Shaping a nanobody against Anaplasma YbeY

The surface our nanobody covers on the endoribonuclease YbeY from Anaplasma is made of helices, a short stretch of strand and the loops around them. It has a cluster of acidic side chains and, alongside it, a patch of leucines and other hydrophobic residues. All the structures and binding outcomes we will discuss are computed predictions, and none is measured in an assay.

Here is the target sequence, which may be one domain of the protein: MPVEVSTIDRKWYRIIRKPKATSQEIVLFALRELKVDRYNPIVSVVLAHDALLLELNHKYRNINKPTNVLSFNYEALSHNCCLGEIFLSIDRLTYESKTLGVEVHAHFTHMLIHGVLHILGYDHEVPEDAQEMQALEIDLLSKRSIENPYLIQE

And here is the starting nanobody: EVQLVESGGGLVQAGGSLRLSCAASGRTFRIKSMGWFRQAPGKERTFVARINWAVGIPYYADSVKGRFTISRDNAKNTVYLQMNSLKPEDTAIYYCAAKTWVGLGGSYRYWGQGTQVTVSS

Predicted starting complex, target first:
Amino acid sequence: MPVEVSTIDRKWYRIIRKPKATSQEIVLFALRELKVDRYNPIVSVVLAHDALLLELNHKYRNINKPTNVLSFNYEALSHNCCLGEIFLSIDRLTYESKTLGVEVHAHFTHMLIHGVLHILGYDHEVPEDAQEMQALEIDLLSKRSIENPYLIQE
Amino acid sequence: EVQLVESGGGLVQAGGSLRLSCAASGRTFRIKSMGWFRQAPGKERTFVARINWAVGIPYYADSVKGRFTISRDNAKNTVYLQMNSLKPEDTAIYYCAAKTWVGLGGSYRYWGQGTQVTVSS
């Protein structure tokens, strides 16, 4: 199984149904839809919390606050490569699901897809890049029957 | 440390075609995406096309959709821009640009010197 998932916070089991299996399924879906699954890339997912993401965000981005998802690319895409790692915060997931009024599974799916696109080299630092990445996110989410998350951004 | 070298520019009649190439060289690095921008006389540089290096999905400015095609050759660290149905308004200096996994995120950190494309009526 090329998607390896670990959790370091038991809250994930109360909030996401079968969080490891669900994470694996979502990440494999995204890789397959982007037609990179044929490379059998290794992706790691760490289901974590604000304390870890704050530490990582501070260490690698020099930002002293937690964030919902962080992604690290390790190797270029090639057969059996160690492609990268995605970290998620259960605390940000639950907080944002509540404040945005988005169903928790939908927000979780979006965060994972967002992370996969980052480890594949998409970003959103300038408008044209953001438009490209968001269009891919909308397309992938729609194939999972999840509404466009950017319609509620006003 | 990374050099981008464009080629393929020139003079062409309206309706004609040109193919631009951009080869990346220098120290070992990992490309995130590569693309093309253009600058017409007296105008700001504008986005034309880019291609994600891992996935290979292209992205185009509306003004060139259907006429231009971007492609890549990962083995040669080279990106191509096939320009068909050229119009006088496509006249510009075309710049190759690259993002890598090193340096400031989201920025096209490396730029070529540009190649002139002139489309005459």

Residues are numbered sequentially along each chain, not by an antibody scheme. Every substitution is in the nanobody, and each variant is built on and compared with the best design so far, which we call the reference.

We begin with tyrosine in place of Arg50, in CDR2, which is predicted to be severely damaging. The arginine forms salt bridges with target Asp129 and Glu132 and a hydrogen bond to the backbone of Glu128. With tyrosine, the nanobody cannot be placed reliably. A neutral ring probably cannot stand in for a positive charge among these acids, and Arg50 stays.

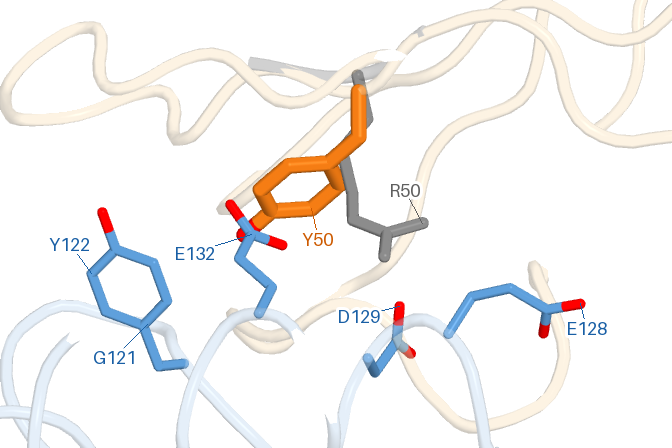
Tyrosine in place of Arg50, laid onto the earlier pose near target Glu128, Asp129 and Glu132, with the old side chain gray, the new one orange and target residues blue. In every panel, a dashed line is a polar contact in that particular model; the text follows the consensus of the predictions, so the two can differ.

Leucine in place of Val55, also in CDR2, gives a far poorer predicted binder. The valine rests against target Leu34 and Leu120, while the variant has no dependable pose. Leucine is hydrophobic too, so its extra length or different branching may be the trouble.

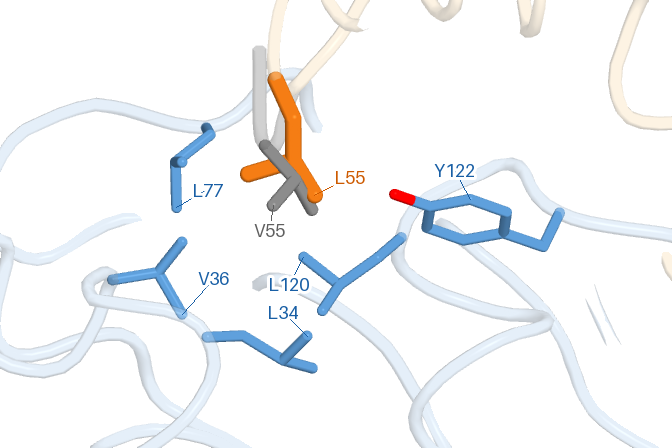
Leucine in place of Val55, with target Leu34, Val36 and Leu120.

In CDR3, arginine in place of Leu104 together with glutamine in place of Arg109 is predicted to be tolerated, with no real change. Neither position holds a steady contact with the target before or after, and we keep the starting design.

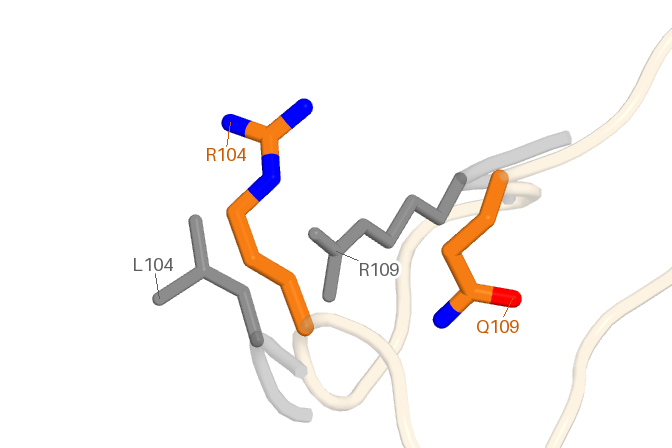
Arginine in place of Leu104 and glutamine in place of Arg109, with no target residue near enough to draw.

Now we pair arginine in place of Leu104 with glutamate in place of Tyr108. This variant outperforms the reference in silico by a wide margin. Arg104 lies against target Tyr60 and Phe72, where the leucine had no lasting partner. Position 108 gives up a faint contact with target Asp129, and the nanobody's Arg109 gains a salt bridge to that aspartate, although Arg50 no longer packs against target Glu128. The loop may be settling differently, but we cannot credit either substitution alone. Both go into the new reference.

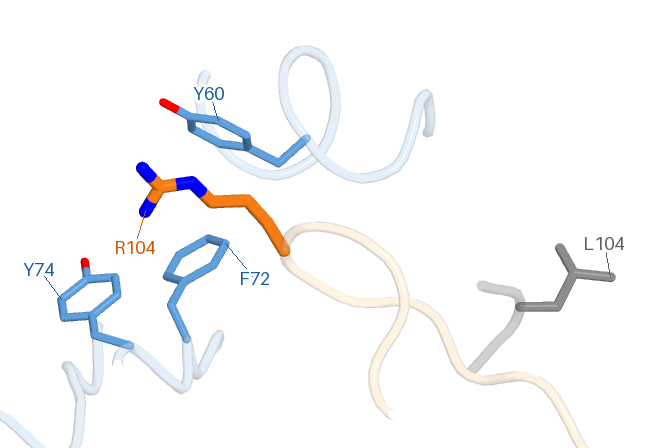
Arginine in place of Leu104, with the old binder laid onto the new pose, beside target Tyr60, Phe72 and Tyr74.

Back in CDR2, tyrosine in place of Asn52 with proline in place of Ile57 is expected to hurt badly. Asn52 hydrogen bonds to the backbone of target Leu120 and sits against Tyr122, whereas Ile57 only grazes the surface. No trustworthy pose emerges. The bulky ring, the backbone restriction of proline, or both could be responsible.

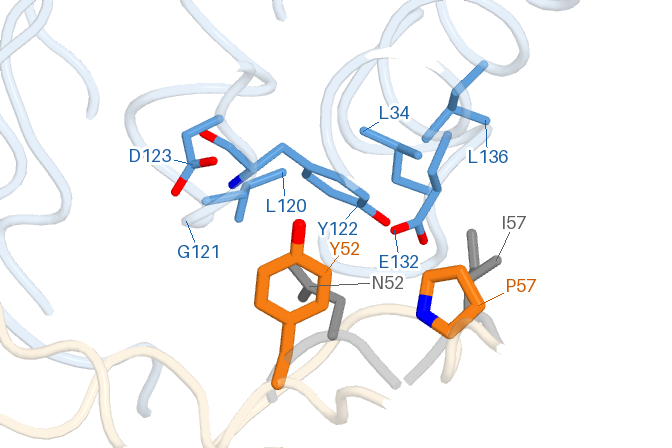
Tyrosine in place of Asn52 and proline in place of Ile57, near target Leu34, Leu120, Tyr122 and Glu132.

With lysine in place of Tyr59 in CDR2 and asparagine in place of Lys99 in CDR3, the design greatly underperforms in silico. In the reference, Tyr59 hydrogen bonds to target Gln131 and leans on Glu132, and Lys99 makes salt bridges with target Asp123 and Asp129. The variant's placement is uncertain. Apparently a new lysine near the acids does not make up for what the pair removes.

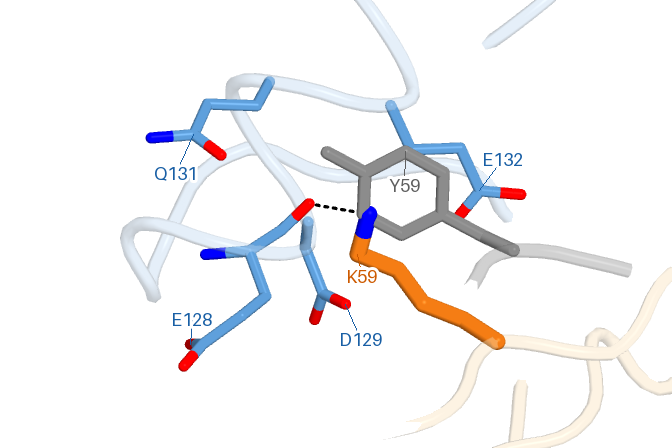
Lysine in place of Tyr59, with target Glu128, Asp129, Gln131 and Glu132.

Aspartate in place of Asn52, combined with leucine in place of Trp101 in CDR3, is predicted to be highly damaging. The tryptophan normally spreads across target Asn73, Ile119 and Gly121. Leucine offers less surface, and aspartate lacks the amide that can donate a hydrogen bond to the target backbone. Without a credible pose, either explanation remains possible.

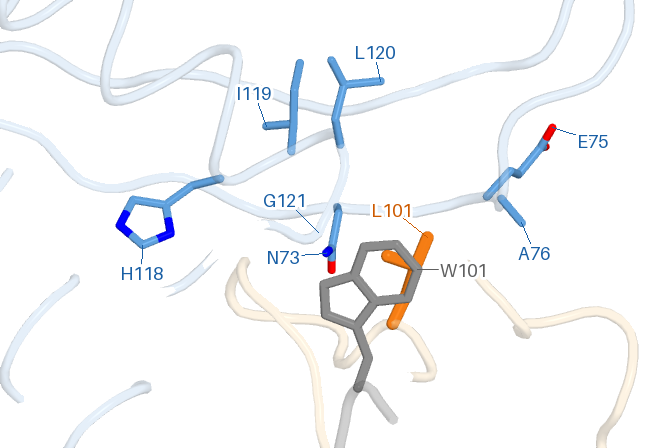
Leucine in place of Trp101, near target Asn73, Ala76, Ile119 and Gly121.

Take aspartate in place of Asn52 again, now with alanine in place of Tyr59. The result is a much poorer predicted binder, with no settled position on the target. Alanine removes the ring and hydroxyl that met target Gln131 and Glu132, and aspartate brings negative charge toward an acidic surface. We cannot separate the two effects.

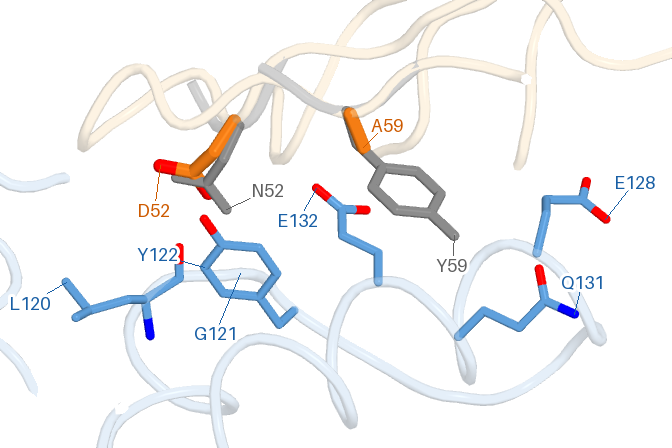
Alanine in place of Tyr59 and aspartate in place of Asn52, laid onto the earlier pose near target Leu120, Tyr122, Gln131 and Glu132.

Valine in place of Thr100, in CDR3, is predicted to be advantageous. Neither side chain touches the target consistently, so the contacts do not explain the gain. Exchanging a hydroxyl for a methyl between Lys99 and Trp101 might influence how the loop sits. This variant becomes the reference.

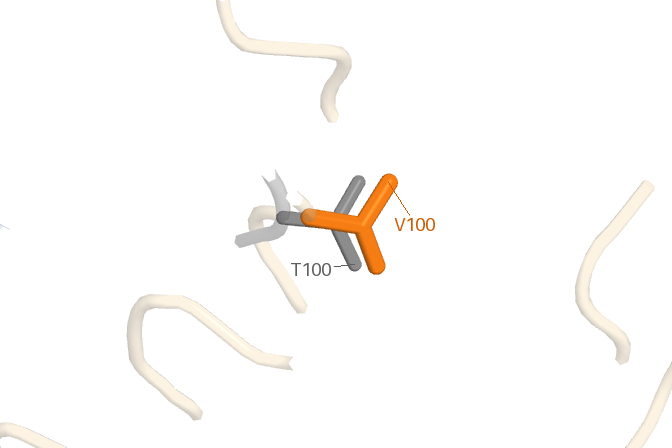
Valine in place of Thr100, with no target residue near enough to draw.

Next comes leucine in place of Trp101 on its own, and it is expected to hurt a great deal. Where tryptophan covered target Asn73, Ile119 and Gly121, leucine just brushes Asn73. Elsewhere, the nanobody's Arg30 gains a hydrogen bond to the backbone of target Tyr74, and framework Phe47 loses contact with target Glu128. With the substitution isolated, we can infer that the broad indole ring supplies packing that a smaller hydrophobic group cannot.

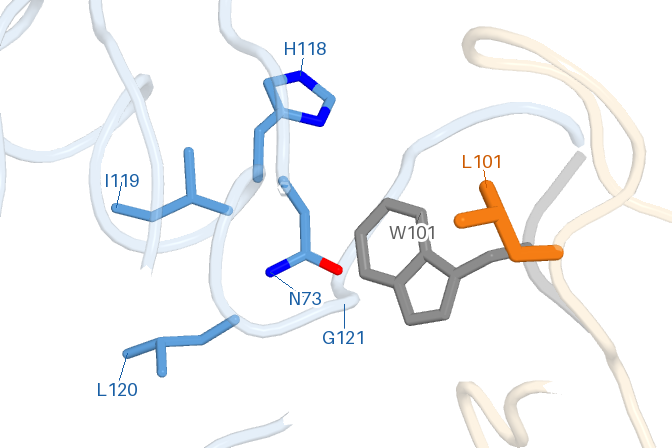
Leucine in place of Trp101, with target Asn73, Ile119 and Gly121.

A variant with valine in place of Asn52 and tryptophan in place of Val55 underperforms heavily in silico. It yields no convincing pose to inspect. Valine's side chain cannot make the hydrogen bond to target Leu120, and tryptophan may crowd the spot by target Leu34 and Leu120.

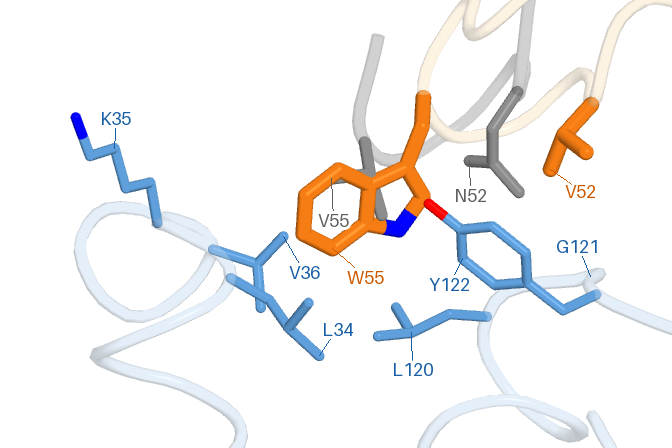
Tryptophan in place of Val55 and valine in place of Asn52, near target Leu34, Val36, Leu120 and Tyr122.

Glutamine in place of Arg109, this time alone, is predicted to be tolerated, leaving us about level. The salt bridge with target Asp129 disappears and nothing replaces it. Perhaps it is dispensable because Arg50 and Lys99 already pair with that aspartate. The reference keeps its arginine.

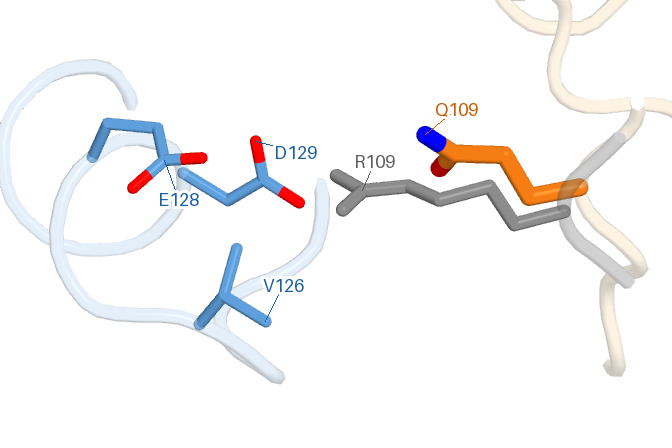
Glutamine in place of Arg109, with target Val126, Glu128 and Asp129.

Putting tyrosine in place of Ala54 in CDR2 and tyrosine in place of Arg109 makes a far poorer predicted binder. The alanine touched target Leu77, and Tyr54 reaches Ala76 and Leu120 as well, while Tyr109 only skims target Asp129. Meanwhile, Arg30 loses its hydrogen bond to target Asn73, and Trp101 comes off target Ile119. Since losing the Arg109 salt bridge was tolerated, added bulk is the likelier cause, though we cannot say which ring is to blame.

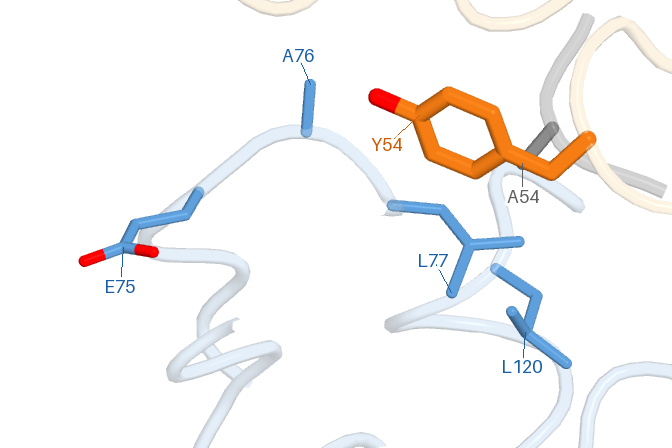
Tyrosine in place of Ala54, with target Glu75, Ala76, Leu77 and Leu120.

Proline in place of Asn52 plus lysine in place of Arg104 is predicted to be very damaging. Proline still meets target Tyr122 but loses the hydrogen bond to Leu120. In this reference, Arg104 lies along target Tyr60, Phe72 and Tyr74 and forms a backbone-to-backbone hydrogen bond with Asn73; lysine retains only Tyr60. Val55 picks up target Tyr122, but Trp101 loses target Ile119. Both loops give up contacts, so either substitution could account for the drop.

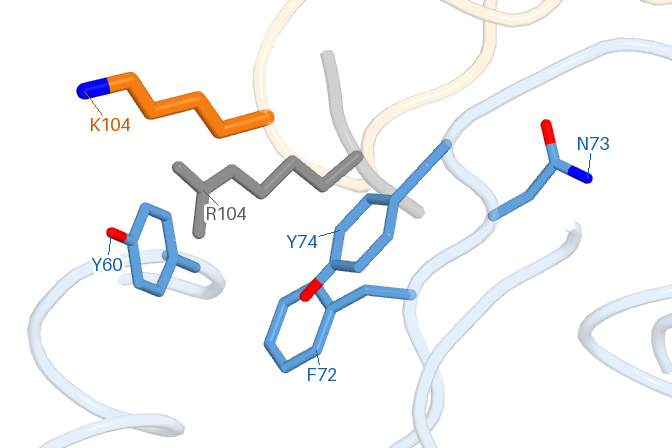
Lysine in place of Arg104, with target Tyr60, Phe72, Asn73 and Tyr74.

Threonine in place of Val55 with methionine in place of Ile57 is expected to help. Threonine keeps the contact with target Leu120, trades Leu34 for Val36 and Tyr122, and hydrogen bonds to that tyrosine. Met57, like the isoleucine, makes only glancing contacts, and Ala54 regains target Leu120. A hydroxyl on a side chain shaped like valine plausibly suits this spot, though the methionine may contribute too. Both are carried forward.

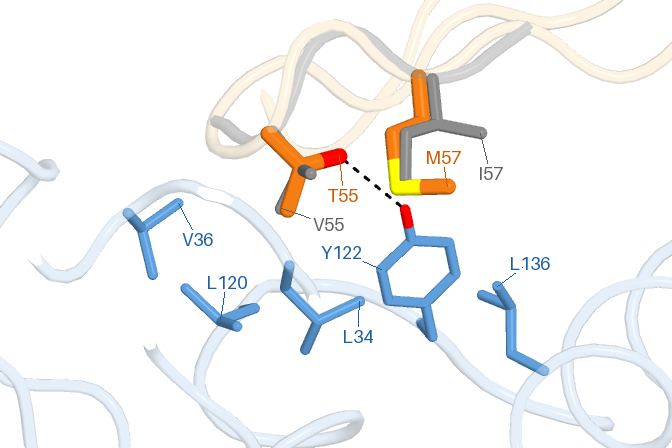
Threonine in place of Val55 and methionine in place of Ile57, near target Leu34, Val36, Leu120 and Tyr122.

That variant is our best overall, carrying Thr55, Met57, Val100, Arg104 and Glu108. It is a far better predicted binder than the starting design, and its interface is modelled with confidence.

Here is its sequence: EVQLVESGGGLVQAGGSLRLSCAASGRTFRIKSMGWFRQAPGKERTFVARINWATGMPYYADSVKGRFTISRDNAKNTVYLQMNSLKPEDTAIYYCAAKVWVGRGGSERYWGQGTQVTVSS

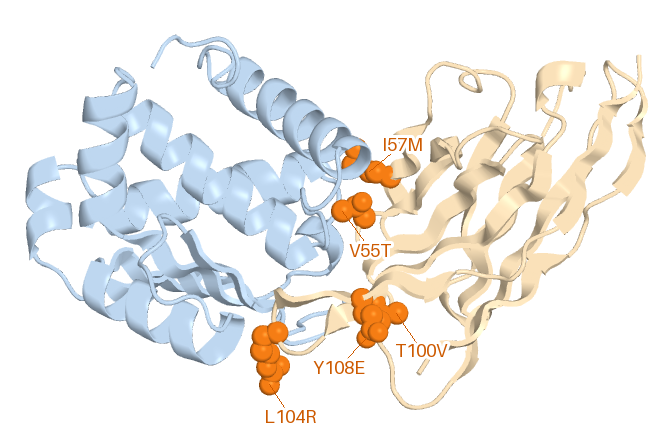
The whole final complex, with the target pale blue, the nanobody pale orange and the side chains that differ from the start as orange spheres.

So what does this target want from a binder? Facing its Asp123, Asp129 and Glu132, the predictions favor positive charge, supplied by the nanobody's Arg50 together with Lys32 and Lys99. Arg50 has the most direct support, while Arg109 can give way to glutamine. They favor a broad aromatic side chain at position 101, over target Asn73, Ile119 and Gly121, and compact ones at 54 and 55, by target Leu120, where Thr55 can also hydrogen bond to target Tyr122.

The favored designs also have Asn52 reaching the target backbone, Tyr59 on the helix carrying target Gln131, and Arg104 along the target's aromatic residues, accompanied by Glu108, though these positions were only changed in pairs. Valine is preferred at 100 despite having no steady contact. The predictions argue against replacing Arg50 with tyrosine, shrinking Trp101 to leucine and enlarging position 55, and every combination that gives up Asn52 is expected to hurt.